# Nanobody swaps against a Rap1a immunity protein domain

The target is a Rap1a immunity protein domain-containing protein from Devosia elaeis.

Target sequence: MRLLLIAMSMVAITANEAHALSYSTYVASREDELGKVVLRSIGSGIEWANVQAGVTLGKQLYCPPENVVLNESNYDQIMTDFVHDNTDYGDGEVELALLHALMETFPC

Starting nanobody, numbered sequentially along the chain like the target: QVQLQESGGGLVQAGGSLRLSCVASGRTVSRLMIVWFRQAPGKERKFVAAIVRSITSYAESVKGRFTISRDNAKNTVHLQMNSLKPEDTAVYYCHSKVRGTGEEYWGKGTQVTVSS

The predicted pose of the binder on its target:
């Protein structure tokens, strides 16, 4: 039981127990190449979902200006500023923090 | 609520420069998405440039000639317009939106006229 719990906490992104990446775990790895890839992937997935919501539902969750291109550095900065002002997100998942940070930064 | 006031428009010769200002009140400009639009007579309002936090974007027709920037101390966004052309003639509007309700805020506009 203790070994299983240790394994789950040490390999958070590979655990099949379906836990999302916590914000604190992301922060601990944000300078690593893996952490950057994870954030870029989360951001890309959110952007695709937002575009699809516009196509399918006629409404987006957040509305970037024309020609905005976001990379992981932009995502990190947007999310970091948001969590600084909304500290409860520091105890939650990185995906939710990023989504809500984008919604605040790029209001529709 | 947000209030926006444009200034800096005027008449200028082709090839000249102008600097537009958008002063915001009611909220700090550092957290606002500020967008410049322009509207020529008889035409639809068109995107020019935007700034939010450290992110900027430009319409292709102005890229390399226009620069958007923010002065947080004066709660102001600037649009530096260089190498102006007659086709840049328009009323320029500063625009922002508020999260949640989607309320849009527009300034009254400032006229830019570029003579050939």
């Amino acid at each position: 039981m203790r070994l299983l719990l240790i394994a789950m906490s040490m390999v958070a992104i590979t655990a099949n127990e379906a836990h999302a990446l916590s914000y604190s775990t992301y922060v601990a790895s944000r300078e690593d190449e893996l952490g950057k890839v994870v954030l870029r992937s989360i951001g890309s997935g959110i952007e695709w979902a937002n575009v699809q919501a516009g196509v399918t539902l006629g409404k987006q969750l957040y509305c970037p200006p024309e020609n905005v291109v976001l990379n992981e550095s932009n995502y990190d900065q947007i999310m970091t500023d948001f969590v600084h002002d909304n500290t409860d997100y520091g105890d939650g998942e990185v995906e939710l923090a990023l989504l809500h940070a984008l919604m605040e930064t790029f209001p529709c | 609520q947000v209030q926006l006031q444009e200034s800096g428009g005027g008449l200028v010769q082709a090839g000249g420069s102008l600097r537009l200002s958008c002063v915001a009140s009611g909220r700090t400009v550092s957290r606002l998405m500020i967008v410049w639009f322009r509207q020529a007579p008889g035409k639809e309002r068109k995107f020019v440039a935007a700034i939010v936090r450290s992110i900027t974007s430009y319409a292709e027709s102005v890229k390399g000639r226009f620069t958007i920037s923010r002065d947080n101390a004066k709660n102001t966004v600037h649009l530096q317009m260089n190498s102006l052309k007659p086709e840049d003639t328009a009323v320029y509007y500063c625009h922002s939106k508020v999260r949640g309700t989607g309320e849009e805020y527009w300034g009254k506009g400032t006229q830019v006229t570029v003579s050939s």

All structures and binding outcomes here are computed predictions, and none comes from an assay.

## CDR1, CDR3 and the target's C-terminus

What does p.Lys97Glu do, given that the binder's Lys97 in CDR3 rests against target Pro107 and Cys108 and hydrogen-bonds to the Cys108 backbone? Predicted binding is weaker than for the starting design, which remains the running best. No reliable binding arrangement emerges, probably because glutamate cannot donate that bond and brings negative charge near the target's C-terminus.

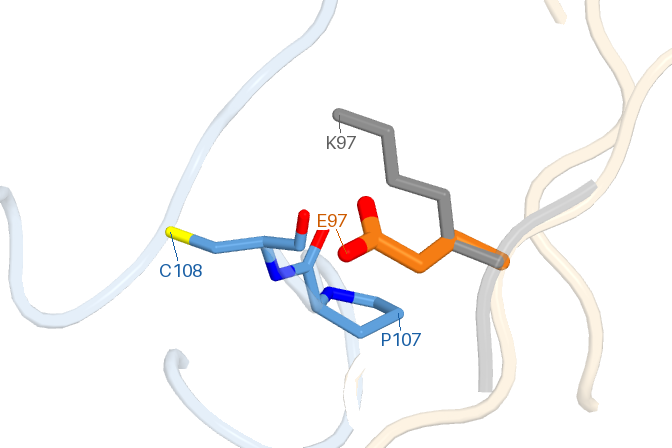
Close-up of p.Lys97Glu on the earlier pose, with the old side chain gray, the new one orange, and target Pro107 and Cys108 blue. Here and below, any dashes link polar atoms that lie close in one sampled model; the text counts only contacts that most of the models share.

The binder's Met33 in CDR1 nestles against target Pro65, Phe106 and Pro107, so how does p.Met33Arg fare? It ranks worse, and its position on the target becomes uncertain. Arginine is long and flexible too, but these nonpolar rings likely suit methionine better than a charged group.

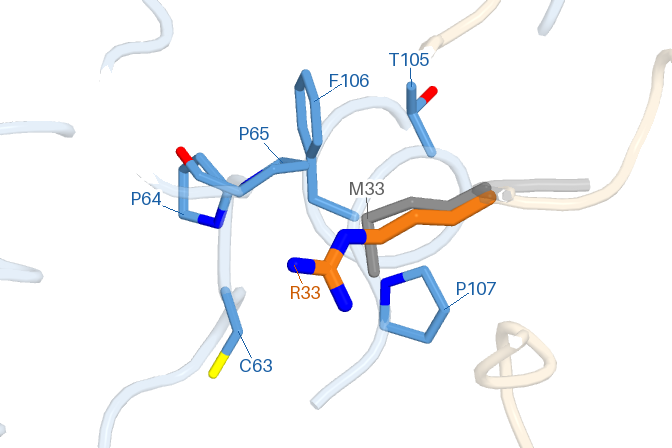
The p.Met33Arg swap, overlaid on the earlier pose near target Pro65, Phe106 and Pro107.

Does p.Gly102Asp matter, when the binder's Gly102 in CDR3 has no lasting target contact? The swap is predicted to be deleterious, with no dependable model of the complex. No lost contact explains this, though the loop may need glycine's flexibility.

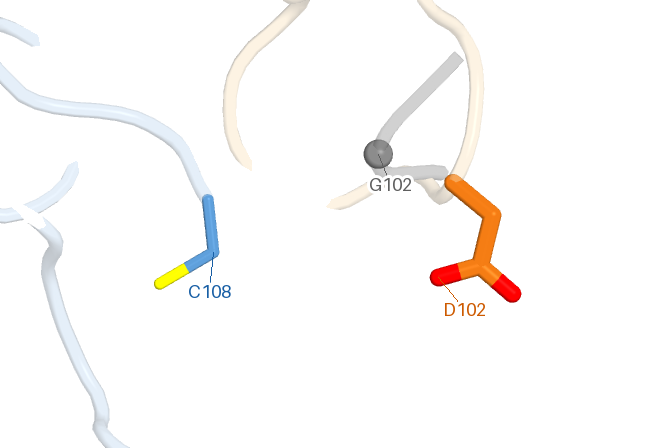
The p.Gly102Asp swap, shown with target Cys108.

What about p.Met33Ser, which puts a small side chain where the binder's methionine meets target Pro65, Phe106 and Pro107? This mutant is predicted to bind worse and cannot be placed with confidence. Serine, like arginine, presumably fails to replace methionine's hydrophobic packing.

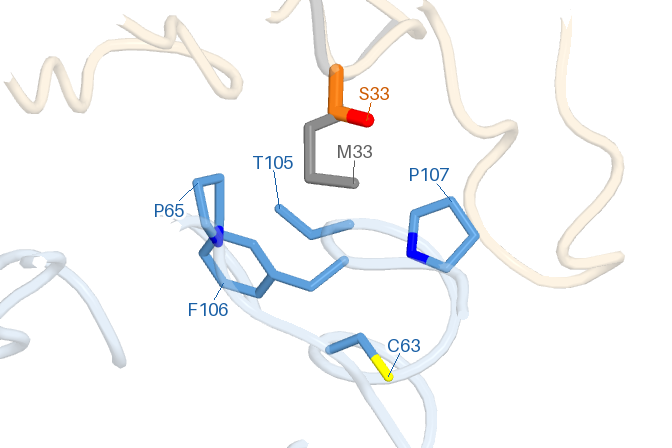
The p.Met33Ser swap, overlaid on the earlier pose near target Pro65, Phe106 and Pro107.

How does p.Lys97Leu compare, with a nonpolar side chain replacing the binder lysine that touches target Pro107 and bonds to Cys108? It ranks worse, leaving the binding geometry unresolved. Since leucine is uncharged, repulsion cannot be the whole story here; losing lysine's reach and amino group probably matters.

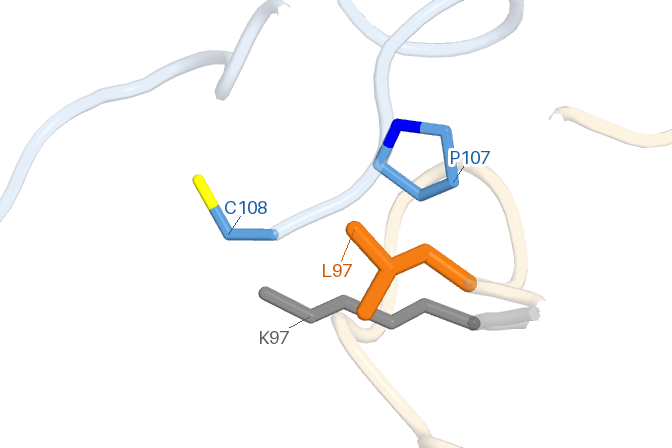
The p.Lys97Leu swap, overlaid on the earlier pose beside target Pro107 and Cys108.

The binder's Thr28 in CDR1 makes no consistent contact with the target, so what follows from p.Thr28Pro? Predicted binding is stronger, and this mutant becomes the running best. Pro28 also stays clear of the target, but binder Arg53 gains a hydrogen bond to target Thr105. Proline may stiffen CDR1 in a useful shape.

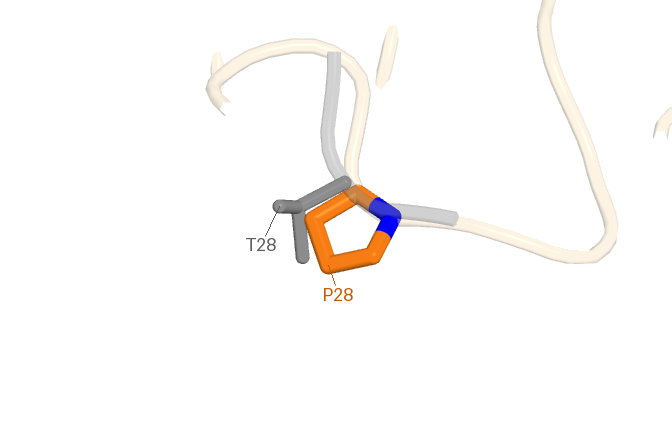
The p.Thr28Pro swap, with no target residue close enough to draw.

With Pro28 carried forward, can p.Lys97Asn stand in for the binder lysine's contacts with target Pro107 and Cys108? The mutant ranks far worse and yields no trustworthy pose. Asparagine can donate a hydrogen bond, but it is neutral and probably too short.

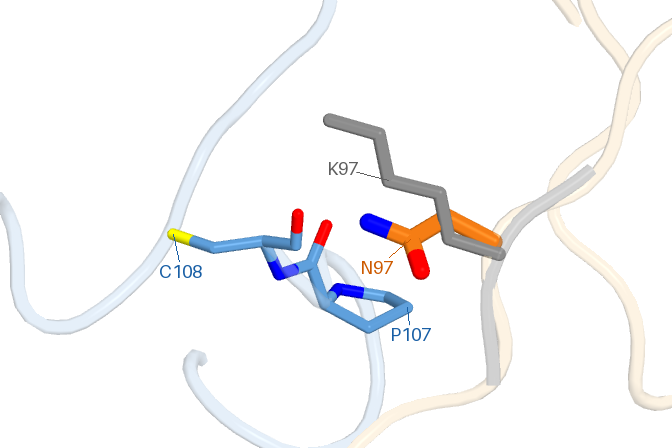
The p.Lys97Asn swap, overlaid on the earlier pose beside target Pro107 and Cys108.

## CDR2 and the target's loops and helices

What is the effect of p.Ala59Gly, where the binder's Ala59 in CDR2 only grazes target Asn67? It is predicted to be neutral, and the running best keeps alanine. Glycine brushes Asn67 just as lightly, suggesting that the methyl group contributes little.

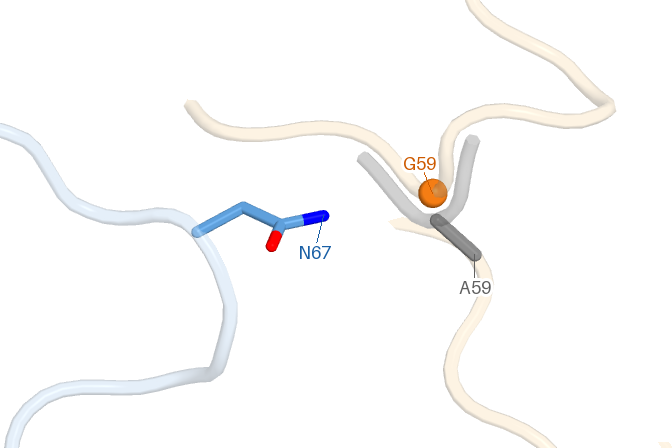
The p.Ala59Gly swap, shown with target Asn67.

The binder's Arg53 in CDR2 forms a salt bridge with target Asp81, and both leans on and hydrogen-bonds to Thr105. Where does p.Arg53Tyr leave the design? Predicted binding is much weaker, with no well-defined complex. Tyrosine can pack and form hydrogen bonds, so the missing positive charge opposite Asp81 is a likely cause.

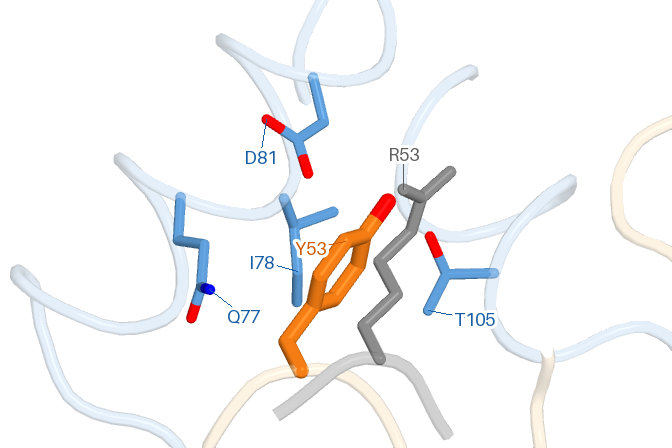
The p.Arg53Tyr swap, shown with target Gln77, Ile78, Asp81 and Thr105.

What happens with p.Thr56Ile, at a binder CDR2 position with no persistent target contact? The mutant is predicted to bind better and takes over as the running best. Ile56 makes no stable contact either, and binder Arg53 loses its hydrogen bond to target Thr105, so the contacts do not explain the gain.

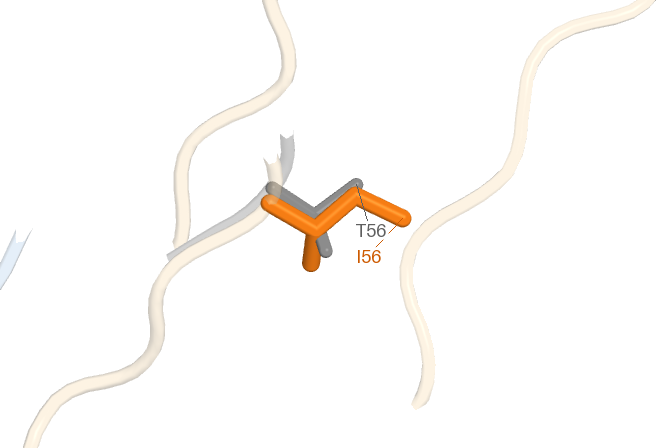
The p.Thr56Ile swap, with no target residue within drawing range.

On the design carrying Pro28 and Ile56, how does p.Val52Ile affect the binder valine's site against target Thr105 and Phe106? It ranks far worse, and the pose becomes unreliable. Isoleucine is just one carbon larger, which suggests a tight fit with no room to spare.

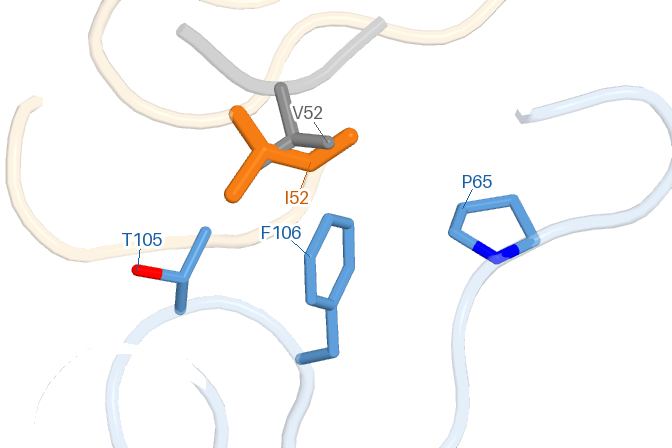
The p.Val52Ile swap, shown with target Pro65, Thr105 and Phe106.

And p.Ala59Pro, at the binder alanine that skims target Asn67? This swap is predicted to be strongly deleterious, with no convincing placement on the target. Because glycine is tolerated, the trouble is probably proline's constrained backbone, which could displace binder Ser57 and Tyr58 from their hydrogen bonds to target Glu66 and Asn67.

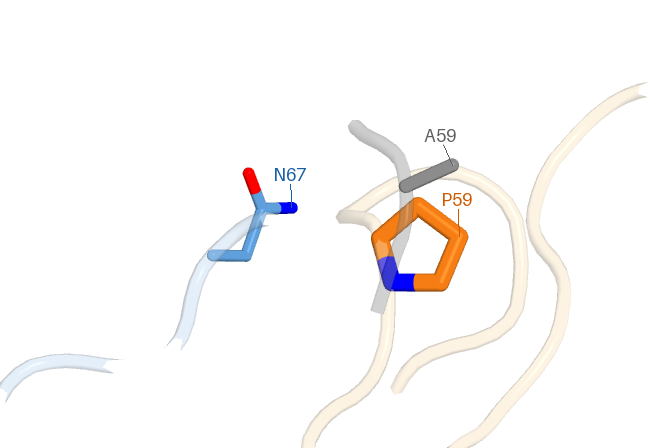
The p.Ala59Pro swap, shown with target Asn67.

The binder's Ile55 in CDR2 sits among target Val68, Leu70, Asn74 and Ile78, where a loop meets a helix. What does p.Ile55Phe bring to this largely hydrophobic patch? The mutant is predicted to bind far worse, and its pose is in doubt. A broad, flat ring likely does not fit the space that branched isoleucine fills.

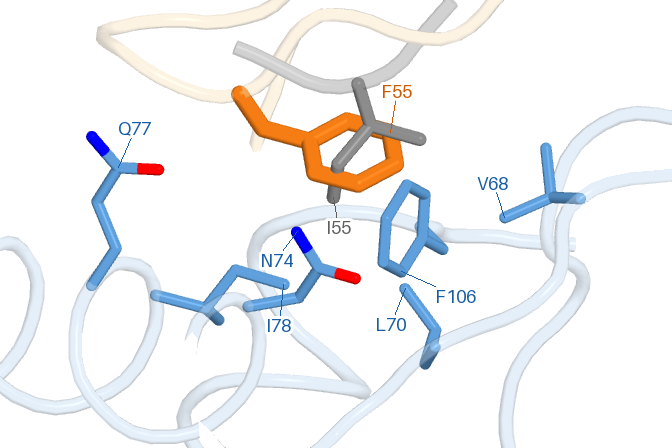
The p.Ile55Phe swap, shown with target Val68, Leu70, Asn74, Ile78 and Phe106.

## The binder's face opposite target Pro65 and the C-terminus

The binder's Val35 in CDR1 lies just within reach of target Pro65, so what comes of p.Val35Trp? Predicted binding is far weaker, and no credible pose is found. The bulky indole probably crowds Pro65 or the surrounding binder side chains.

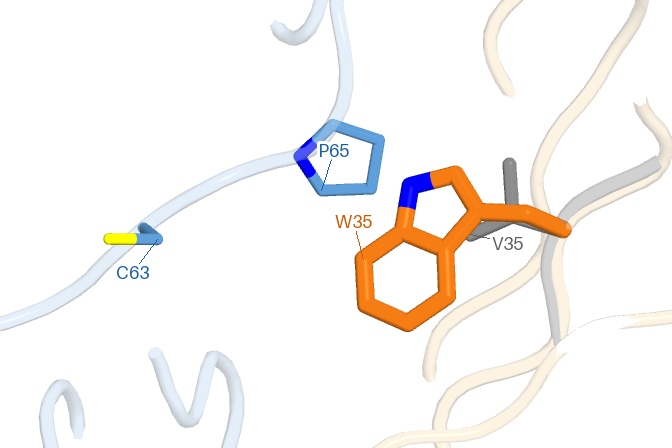
The p.Val35Trp swap, overlaid on the earlier pose near target Cys63 and Pro65.

How does p.Lys97Asp fare in place of the binder lysine that lies along target Pro107 and bonds to Cys108? It ranks far worse, without a settled binding mode. Like glutamate, leucine and asparagine, aspartate lacks lysine's long, positively charged arm, which this site appears to need.

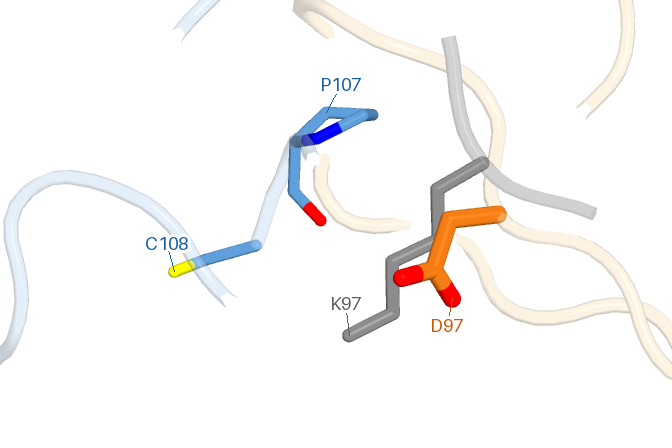
The p.Lys97Asp swap, shown with target Pro107 and Cys108.

What does p.Ile34Thr change, given that the binder's Ile34 in CDR1 has no regular contact with the target? The mutant is predicted to bind far better and becomes the running best. Thr34 itself stays off the target, but binder Arg53 gains a salt bridge to target Glu104 and again packs against and hydrogen-bonds to Thr105. Binder Arg99 loses contact with target Met103. The smaller side chain may act indirectly, letting the binder's loops settle differently.

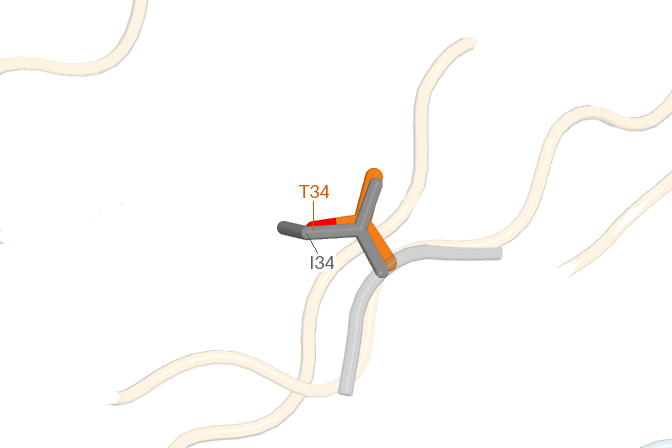
The p.Ile34Thr swap, with no target residue near enough to show.

With Thr34 retained, what does p.Met33Asn do where the binder's methionine covers target Pro65, Phe106 and Pro107? Predicted binding is weaker. Asn33 trades that packing for a hydrogen bond to the backbone of target Thr105, while binder Val52 and Arg53 lose their contacts with Thr105. Binder Val52 now touches target Pro65, and binder Lys97 gains a bond to the target's Pro107 backbone, but these additions apparently cannot compensate. As with arginine and serine, a polar side chain seems a poor match for these rings.

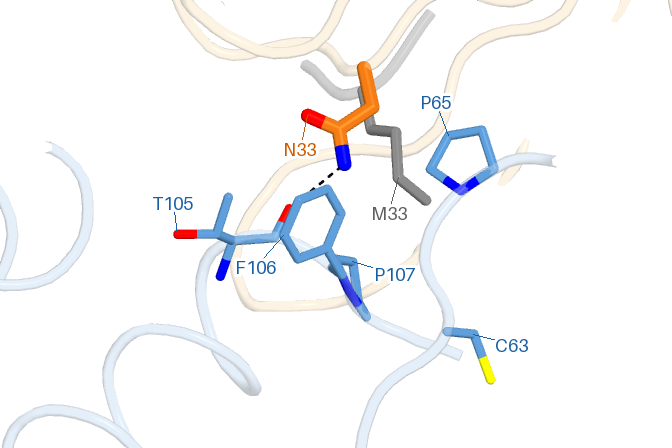
The p.Met33Asn swap, shown with target Pro65, Thr105, Phe106 and Pro107.

## CDR2 beside target Asn67

The binder's Tyr58 hydrogen-bonds through its backbone to target Asn67, so how does p.Tyr58Arg compare? It ranks about the same, and the running best keeps tyrosine. Arg58 makes the same backbone bond, which likely explains why the side chain matters little.

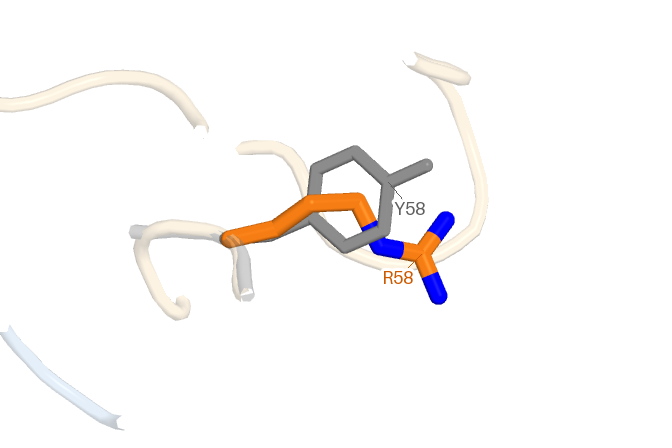
The p.Tyr58Arg swap, with no target residue close enough to be drawn.

## What this target wants

The best design overall carries p.Thr28Pro + p.Ile34Thr + p.Thr56Ile. It ranks far better than the start, and its interface is predicted with confidence.

Final sequence: QVQLQESGGGLVQAGGSLRLSCVASGRPVSRLMTVWFRQAPGKERKFVAAIVRSIISYAESVKGRFTISRDNAKNTVHLQMNSLKPEDTAVYYCHSKVRGTGEEYWGKGTQVTVSS

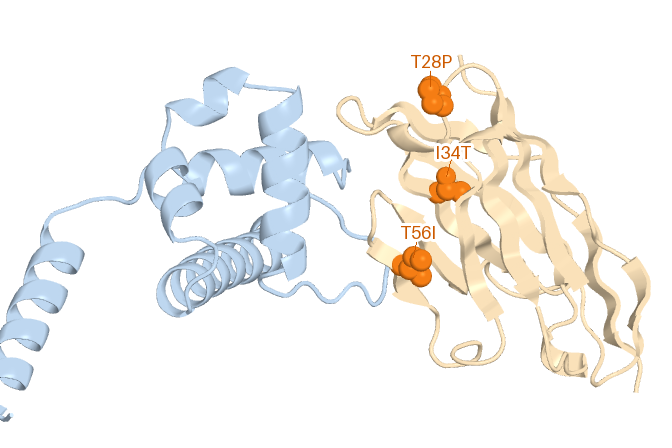
The whole final complex, with the target pale blue, the binder pale orange, and the side chains changed from the start as orange spheres.

The predictions favor closely fitted nonpolar side chains on the binder: Met33 against target Pro65, Phe106 and Pro107, Val52 against Thr105 and Phe106, Ile55 in the patch around Val68, Leu70 and Ile78, and a compact Val35 beside Pro65.

They also favor long, positive side chains, with binder Arg53 reaching target Asp81 and Glu104, and binder Lys97 reaching the Cys108 backbone. Binder Arg31 and Arg99 also pair with target Glu104 in the final model, though neither was swapped. Binder Ser57 and Tyr58 hold the target's loop at Glu66 and Asn67, and position 58 accepts arginine too.

On the binder, the predictions argue against polar residues at 33, extra bulk at 35, 52 or 55, proline at 59, aspartate at 102, and replacing Arg53 or Lys97. They favor Pro28, Thr34 and Ile56, none of which steadily touches the target, so positions beside the contact residues are worth exploring while those contacts stay in place.